Nanobody variants against biphenyl 2,3-dioxygenase

The target is bacterial biphenyl 2,3-dioxygenase.

Target sequence: MERFVRVARTTDLMPGQKMRVEYDGTPVGLFNIDGEYYAISDMCTHDGGPLVEGELQDDVIICPRHGARFDVRTGQVRSLPAYRPVPTYQVKVEDGDILIAPREED

Starting nanobody, numbered sequentially rather than by an antibody scheme: QLQLVESGGGLVQAGGSLRLSCTASGSTYNMGWFRQGPGKEREFVAYIKGSNGKKYYADSVKGRFTISRDNAKNTLYLQMNSLKSEDTAVYYCAASETDSEGFRVWGKGTRVTVSS

In silico complex, binder last:
């Protein structure tokens, strides 16, 4: 099975925007930060709740439930109450299609 | 269901100006303009982020185009100055209804032709 899946067009997602997409039924947050695309699991590591519905401030997504902050480029925690990073996805762009795949090491 | 209606397109000489309008039938979050020139893919022009009103422009239009929004009239504007033949396109208004989706609602477009 092909590991990369097309999830959006570049015209769907402008700088400073985010959207929920899926990889094999798993919810994923897709972000455009200053023209570059990043993808992280749509799951706050504090309580498992949805993450992408929270506020995006520059490159930080803020969990709407308890305010845990995560770096959208790396998945790393920026504030309590979370202390574990959010899994990230590989992202590439081909002919205006945005594609994602899981990272092999996680 | 949210609808977007563009107006203000037309024929204009190079160096001239036009102002596009887009009226929304309901609540919107992000709003913006895209365009599609002859034989080209649709491209981004400008948008206003719903959460903070920040404005974003494609490099090709910076300094010449100004996006603005009148919330009382539920209307998005694009002031286009110093028009070039390369700006000839159908201009589309686009909107999102939430902060967790891309642009999903599109108008029918308004044609702008810039003659030399």
């Amino acid at each position: 099975m092909e590991r990369f899946v097309r999830v959006a067009r570049t015209t769907d997602l402008m700088p400073g925007q985010k959207m929920r997409v899926e990889y094999d039924g798993t919810p994923v947050g897709l972000f455009n930060i200053d023209g570059e695309y990043y993808a992280i699991s749509d799951m706050c590591t504090h309580d498992g709740g949805p993450l992408v519905e929270g506020e995006l401030q520059d490159d930080v997504i803020i969990c709407p439930r308890h305010g845990a902050r995560f770096d959208v480029r790396t998945g790393q925690v920026r504030s309590l109450p979370a202390y574990r990073p959010v899994p990230t996805y590989q992202v590439k762009v081909e002919d205006g299609d945005i594609l994602i795949a899981p990272r092999e090491e996680d | 269901q949210l609808q977007l209606v563009e107006s203000g397109g037309g024929l204009v000489q190079a160096g001239g100006s036009l102002r596009l309008s887009c009226t929304a039938s309901g609540s919107t979050y992000n709003m913006g303009w895209f365009r599609q020139g002859p034989g080209k893919e649709r491209e981004f022009v400008a948008y206003i982020k719903g959460s903070n009103g920040k404005k974003y422009y494609a490099d090709s239009v910076k300094g010449r185009f100004t996006i603005s929004r009148d919330n009382a009239k539920n209307t998005l504007y694009l002031q286009m100055n110093s028009l070039k033949s390369e700006d000839t396109a159908v201009y589309y208004c686009a909107a999102s209804e939430t902060d967790s989706e891309g642009f999903r609602v599109w108008g029918k477009g308004t044609r702008v032709t810039v003659s030399s």

Nothing here is measured; every structure and outcome is a computed prediction.

Q: The starting nanobody is the first template, the design to beat. Its Tyr47 lies against target Met14, Pro15 and Gln17 and hydrogen-bonds to the Pro15 backbone. What does Tyr47→Thr do?

A: It is predicted to weaken binding, and no reliable bound structure emerges. Threonine is probably too short to replace the ring and its hydroxyl.

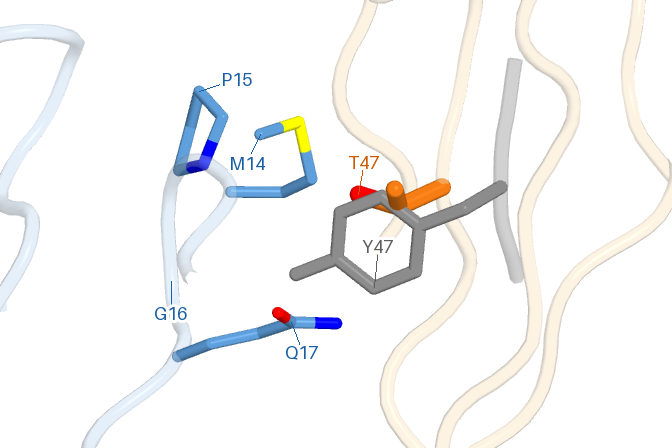
Tyr47→Thr near target Met14, Pro15, Gly16 and Gln17, with the old side chain gray, the new one orange and target residues blue. Throughout, dashed lines are the polar contacts of just the one model drawn; the description keeps to bonds found in a majority of the models.

Q: Binder Tyr56 rests on target Pro15, while binder Asp99 makes a salt bridge and a backbone hydrogen bond with target Lys18. How does Tyr56→Phe + Asp99→Lys fare?

A: This candidate comes out behind in the prediction, and its placement is uncertain. Facing one lysine with another may cause repulsion, though neither mutation is tested alone.

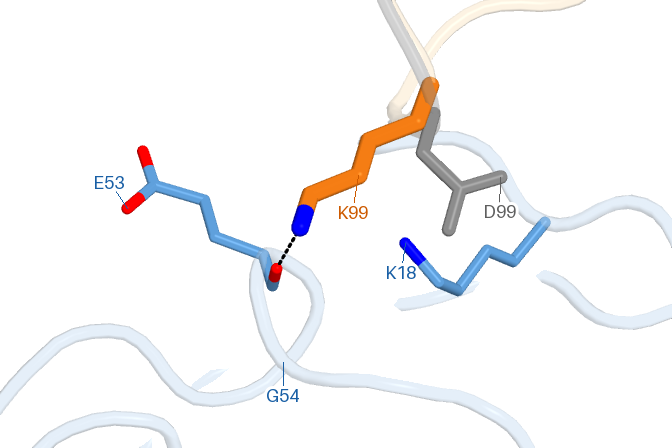
Asp99→Lys near target Lys18, Glu53 and Gly54.

Q: Binder Glu101 shares a backbone-to-backbone hydrogen bond with target Lys18. What follows from Glu101→Ser?

A: The mutation is predicted to boost binding greatly and enters the template. Ser101 only grazes target Lys18 and Met19, but binder Asn30 now packs against target Gln17, and binder Phe103 against target Asp12. Shedding a long, charged side chain may let the loop settle closer.

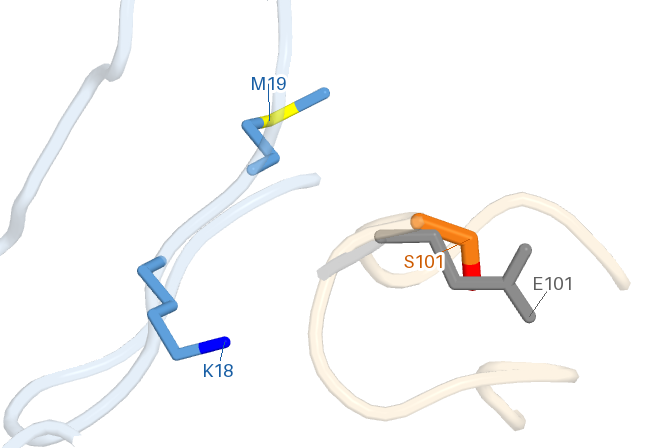
Glu101→Ser beside target Lys18 and Met19.

Q: Binder Gly102 brushes target Asp12, Lys18 and Met19. What about Gly102→Asp?

A: The candidate is a far poorer predicted binder, without a dependable pose. There may be little room for a side chain here, and target Asp12 could repel another acid.

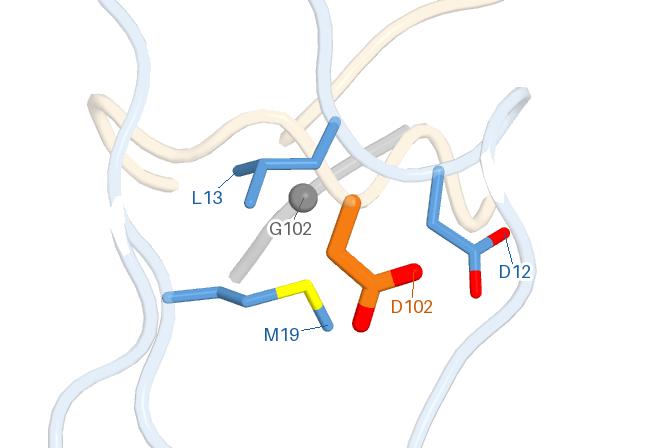
Gly102→Asp laid onto the template's pose, with target Asp12, Leu13 and Met19.

Q: Binder Lys49 hydrogen-bonds to the backbone of target Gly16. Does Lys49→Gln matter?

A: It is predicted to be neutral, so the template stays. Glutamine makes the same bond, suggesting that the positive charge is dispensable.

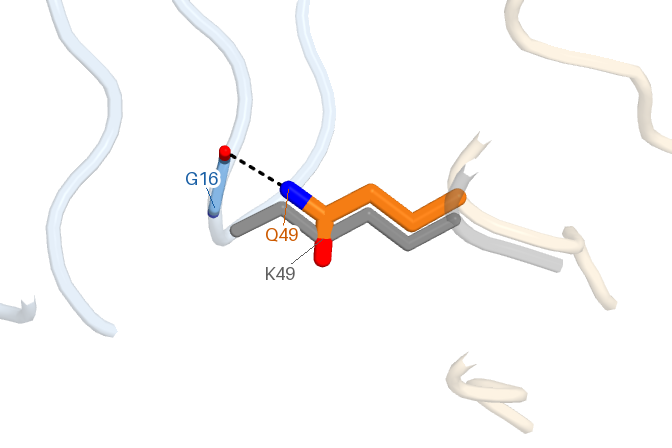
Lys49→Gln beside target Gly16.

Q: With binder Lys49 bonded to target Gly16 and binder Asp99 salt-bridged to target Lys18, what does Lys49→Leu + Asp99→Ser do?

A: It comes out ahead in the prediction and becomes the template. Leu49 rests against target Gly16, and Ser99 hydrogen-bonds to target Lys18 through both backbone and side chain. Binder Ser100 gains packing with target Val52, while binder Tyr47 loses it with target Gln17. The new contacts apparently outweigh the salt bridge, but the credit cannot be divided between the mutations.

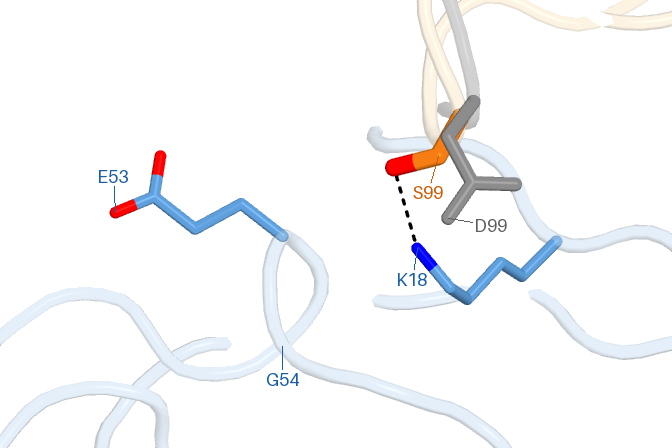
Asp99→Ser near target Lys18, Glu53 and Gly54.

Q: Binder Lys55 has no lasting target contact, and binder Gly102 skims target Asp12, Lys18 and Met19. How does Lys55→Ile + Gly102→Pro compare?

A: The pair is predicted to be strongly deleterious. Ile55 stays out of contact, while Pro102 presses on target Asp12 and Met19. Binder Tyr56 gains packing with target Pro15, but binder Asn30, Phe34 and Tyr47 lose theirs with target Gln17, Thr11 and Pro15, respectively. The rigid proline may lever the interface out of position.

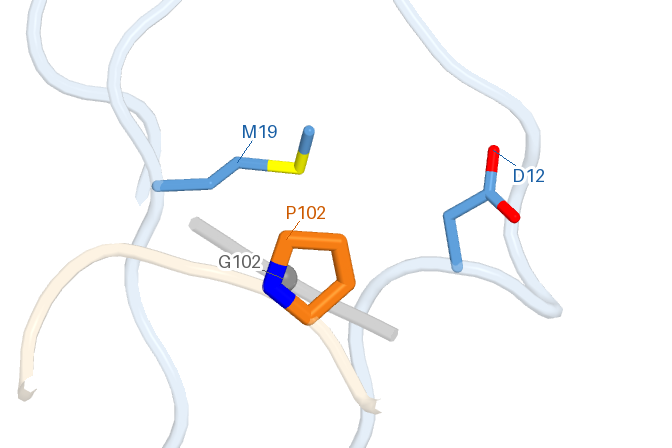
Gly102→Pro beside target Asp12 and Met19.

Q: Binder Phe103 packs against target Asp12, Met14 and Gln17 and bonds backbone to backbone with that aspartate; binder Tyr56 and Ser101 make only glancing contacts. What comes of Tyr56→Phe + Ser101→Val + Phe103→Met?

A: Predicted binding is about level, and the template is kept. Phe56 has no stable contact, Val101 remains marginal, and Met103 retains the backbone bond and the packing with target Gln17. Another large hydrophobic residue seems tolerable at 103, at least in this combination.

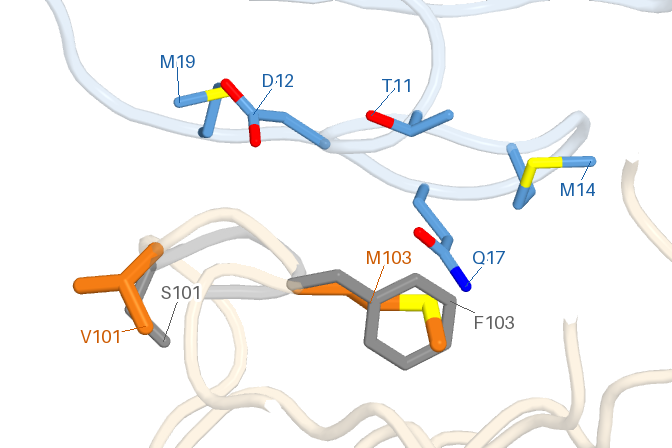
Phe103→Met + Ser101→Val with target Thr11, Asp12, Met14, Gln17 and Met19.

Q: Binder Phe103 covers target Asp12, Met14 and Gln17, and binder Arg104 grazes target Met19, Arg20 and Val21. What does Phe103→Tyr + Arg104→Ser give?

A: It gives a poorer predicted binder. Tyr103 keeps the old contacts and adds a hydrogen bond to target Gln17, which binder Leu49 now also touches, while Ser104 loses contact. These mostly added contacts do not explain the result.

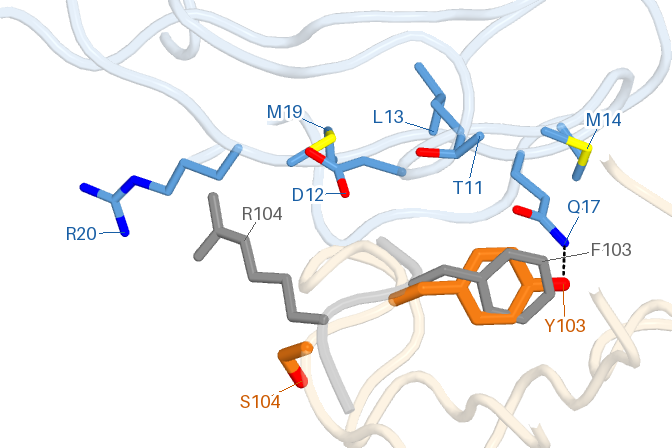
Phe103→Tyr + Arg104→Ser with target Asp12, Met14, Gln17, Met19 and Arg20.

Q: What if that same ring, lying on target Asp12, Met14 and Gln17, is replaced by Phe103→Asn alone?

A: This is predicted to diminish binding sharply, and the nanobody cannot be placed with confidence. A small polar amide probably cannot cover target Met14 and its neighbours as a hydrophobic side chain does.

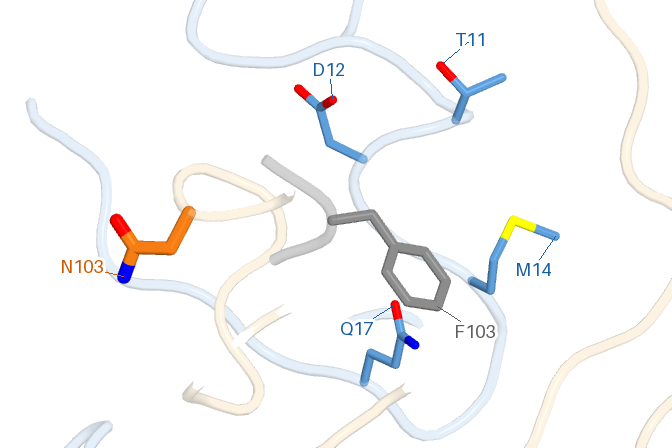
Phe103→Asn laid onto the template's pose, with target Thr11, Asp12, Met14 and Gln17.

Q: Binder Tyr47 holds target Met14 and Pro15; binder Gly102 lightly touches target Asp12, against which binder Phe103 packs. What is the effect of Tyr47→Trp + Gly102→Asp + Phe103→Tyr?

A: The candidate comes out far behind in the prediction, and the pose shifts. Trp47 keeps the tyrosine's contacts and adds target Gln17, Asp102 forms a salt bridge with target Lys18, and binder Lys54 and Tyr56 reach target Asp34. However, Tyr103 disengages, and binder Asn30, Leu49 and Ser99 lose contacts. Asp102 is a likely culprit, given its effect alone.

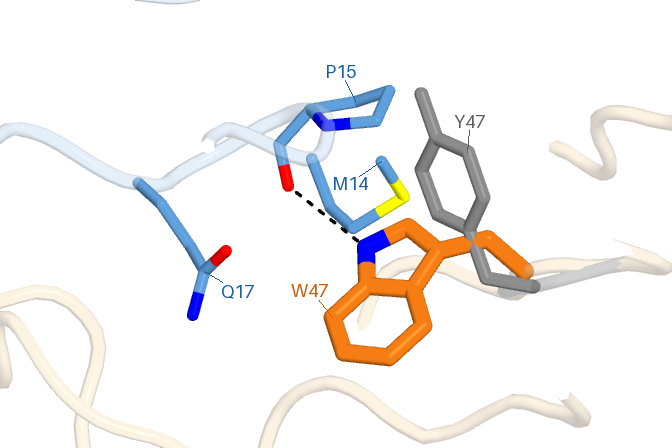
Tyr47→Trp with target Met14, Pro15 and Gln17, the old binder laid onto the new pose.

Q: Binder Ser99 hydrogen-bonds to target Lys18. How does Ser99→Arg fare?

A: The mutation is predicted to weaken binding. Arg99 keeps the backbone bond and adds a hydrogen bond to the backbone of target Glu53. It also brings a positive charge close to target Lys18, which probably costs more than the new bond returns.

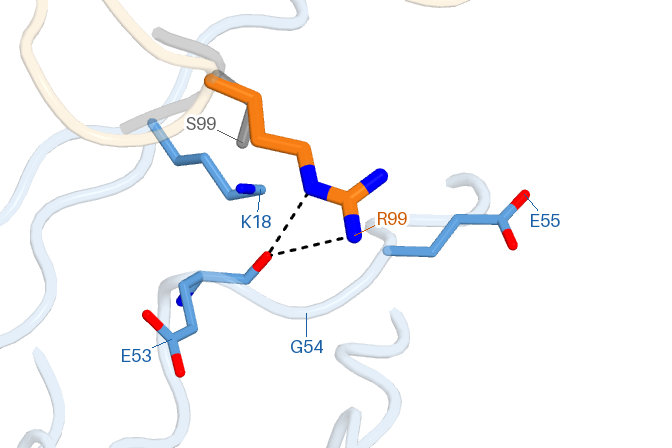
Ser99→Arg near target Lys18, Glu53, Gly54 and Glu55.

Q: Binder Leu49 sits against target Gly16, binder Tyr56 brushes target Pro15, and binder Arg104 skims target Met19 to Val21. What about Leu49→Ile + Tyr56→Trp + Arg104→Tyr?

A: Together they are predicted to be highly deleterious, leaving no trustworthy pose. The new rings or the altered branching may fit badly, but there are no contacts to identify a cause.

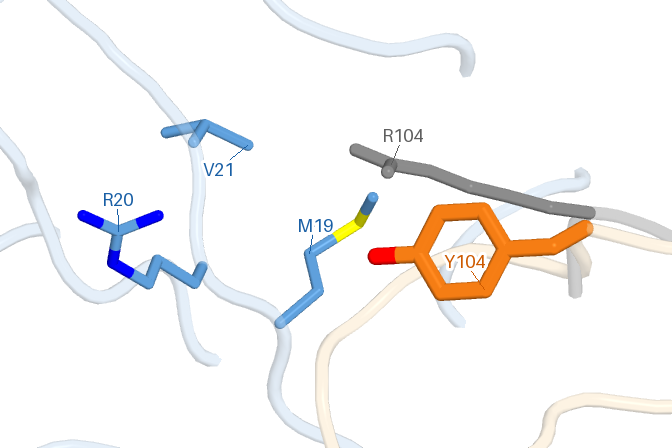
Arg104→Tyr laid onto the template's pose, with target Met19, Arg20 and Val21.

Q: Binder Asn30 touches target Gln17, binder Ser100 meets target Val52 and the backbone of target Arg20, and binder Arg104 makes only faint contact. What does Asn30→Asp + Ser100→Tyr + Arg104→Leu do?

A: It is predicted to strengthen binding, and all three mutations join the template. Asp30 adds a hydrogen bond to target Gln17. Tyr100 keeps the backbone bond, spreads over target Arg20, Val52 and Glu53, and hydrogen-bonds to that glutamate. Leu104 nestles against target Asp12 and Met19. Broader packing and new polar bonds plausibly both help, though no mutation is isolated.

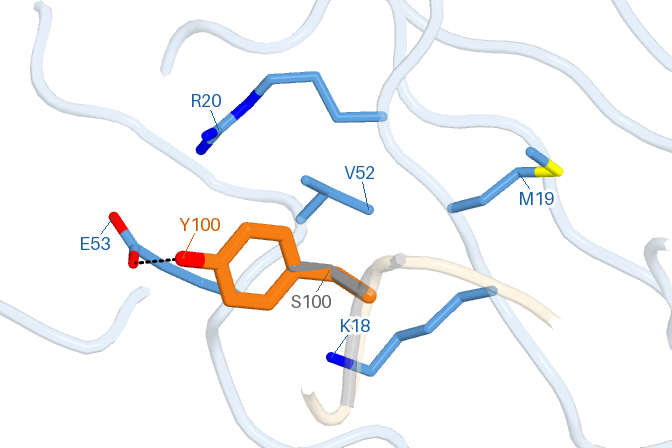
Ser100→Tyr with target Lys18, Met19, Arg20, Val52 and Glu53.

Q: Binder Tyr56 scarcely reaches target Pro15, and binder Ser101 grazes target Lys18 and Met19. How does Tyr56→Leu + Ser101→Ile compare?

A: It is a much poorer predicted binder, with no reliable placement. Isoleucine may crowd the loop, but valine is tolerated there in an earlier combination, so the cause remains unclear.

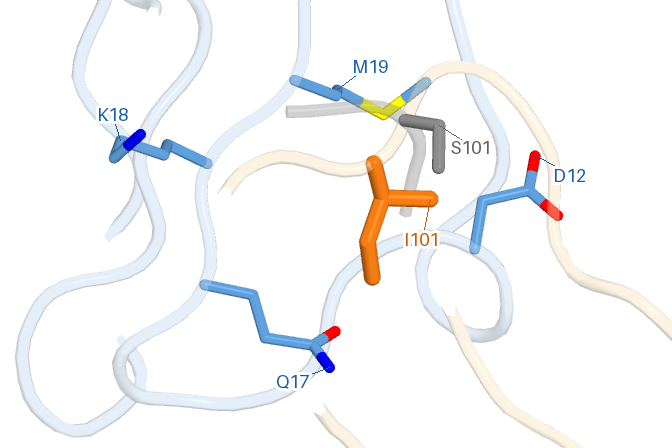
Ser101→Ile near target Asp12, Gln17, Lys18 and Met19.

Q: Binder Tyr100 lies across target Arg20, Val52 and Glu53, next to the lightly engaged binder Ser101. What follows from Tyr100→Arg + Ser101→Gly?

A: The pair is predicted to diminish binding greatly. Arg100 keeps the backbone bond and forms a salt bridge with target Glu53 but no longer packs against target Arg20; Gly101 stays marginal. Losing the ring, loosening the loop with glycine, or both may be responsible.

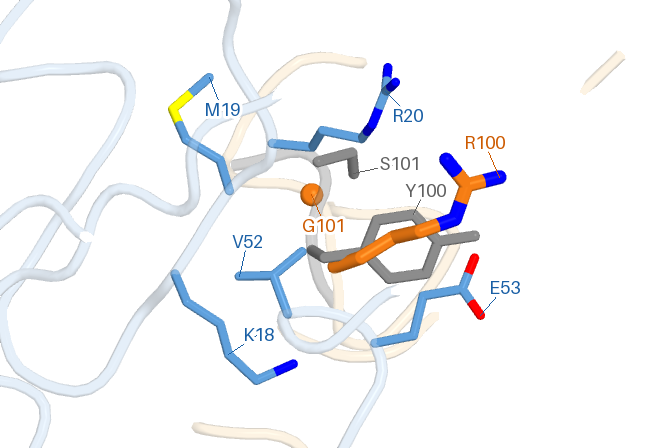
Tyr100→Arg + Ser101→Gly with target Lys18, Met19, Arg20, Val52 and Glu53.

Q: Binder Tyr47 packs against target Met14 and Pro15 and bonds to the proline's backbone, while binder Ser99 bonds to target Lys18. What does Tyr47→Met + Ser99→Trp do?

A: In the prediction it comes out far behind. Met47 touches target Met14 and Gln17 but lets go of the proline, and Trp99 merely brushes target Lys18, Glu53 and Gly54. The loss of hydrogen bonds at both positions is a likely reason.

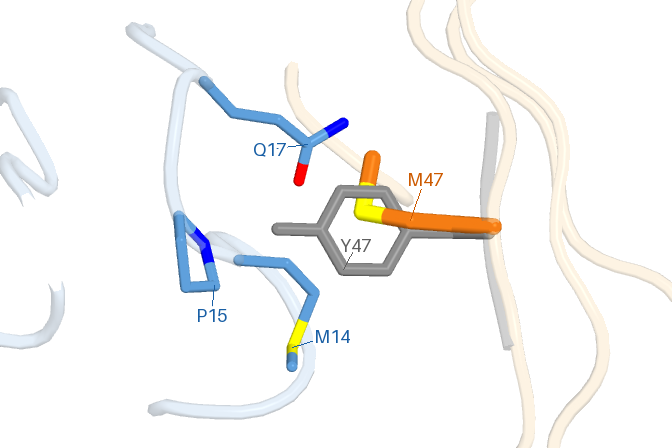
Tyr47→Met beside target Met14, Pro15 and Gln17.

Q: Binder Leu49, Tyr56 and Ser99 respectively pack against target Gly16, graze target Pro15 and bond to target Lys18. What comes of Leu49→Ile + Tyr56→Ile + Ser99→Asp?

A: The set is predicted to weaken binding severely. The pose shifts, and none of the new residues holds a steady contact. Since Asp99 pairs with target Lys18 in earlier templates, the isoleucines or the changed surroundings may be to blame.

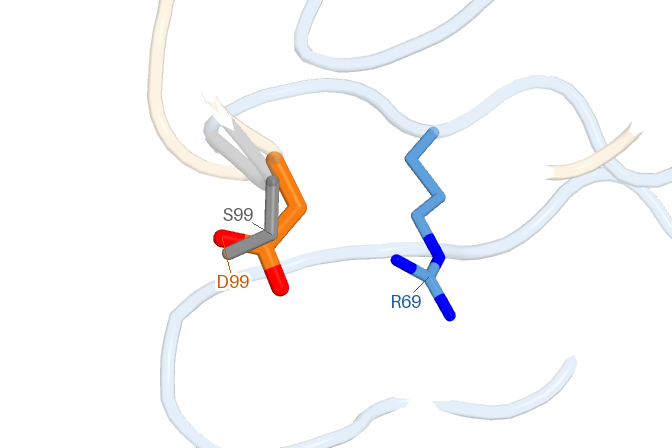
Ser99→Asp with target Arg69, the old binder laid onto the new pose.

Q: Binder Gly102 lightly touches target Asp12, Gln17, Lys18 and Met19. How does Gly102→Lys fare?

A: It is predicted to be strongly deleterious. Lys102 packs against target Asp12, but binder Phe103 loses its backbone bond to that residue, and binder Asp30 and Phe34 lose packing with target Gln17 and Thr11, respectively. With aspartate, proline and lysine all faring poorly, space or backbone shape probably matters more here than charge.

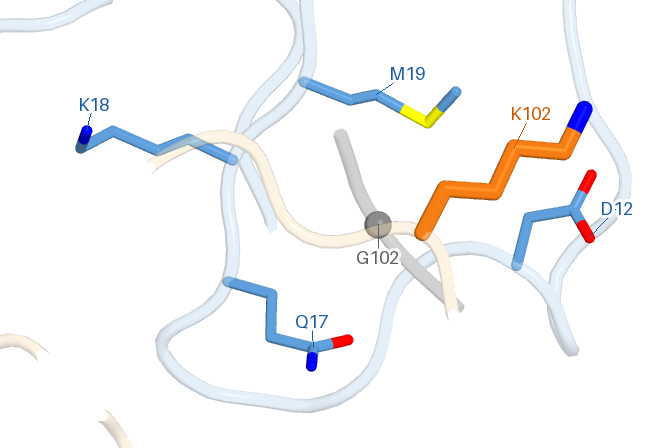
Gly102→Lys near target Asp12, Gln17, Lys18 and Met19.

The best design overall is a far better predicted binder than the start and has a confidently modelled interface. It carries Asn30→Asp + Lys49→Leu + Asp99→Ser + Ser100→Tyr + Glu101→Ser + Arg104→Leu.

Final sequence: QLQLVESGGGLVQAGGSLRLSCTASGSTYDMGWFRQGPGKEREFVAYILGSNGKKYYADSVKGRFTISRDNAKNTLYLQMNSLKSEDTAVYYCAASETSYSGFLVWGKGTRVTVSS

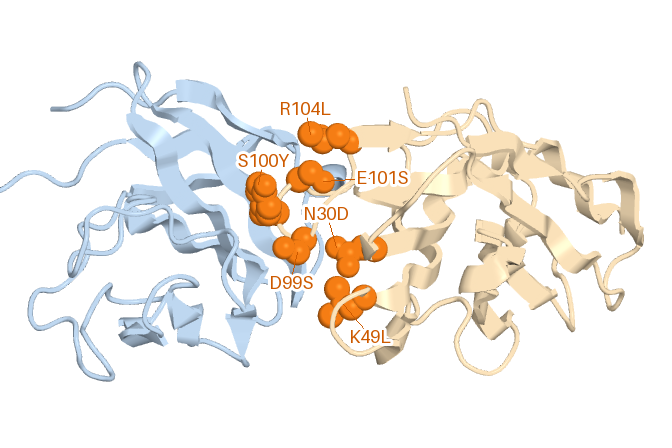
The final complex, with the target pale blue, the binder pale orange and side chains that differ from the start as orange spheres.

The predictions favor a binder that surrounds target Met14 with large hydrophobic side chains, here Phe34, Phe44, Tyr47 and Phe103, with the tyrosine also bonding to the backbone of target Pro15. Backbone hydrogen bonds from binder positions 100 and 103 tie the loop to target Arg20 and Asp12. On the evidence of combined mutations, the predictions also favor a small hydrogen-bonding residue at 99, tyrosine at 100, leucines at 49 and 104, and aspartate at 30 facing target Gln17.

Within the binder's loop, they favor serine at 101 and glycine at 102. They disfavor positive charge at 99, glutamate at 101, small polar residues at 47 or 103, and every replacement tried at 102. An added salt bridge or hydrogen bond is no assurance of stronger predicted binding, especially when existing packing is lost.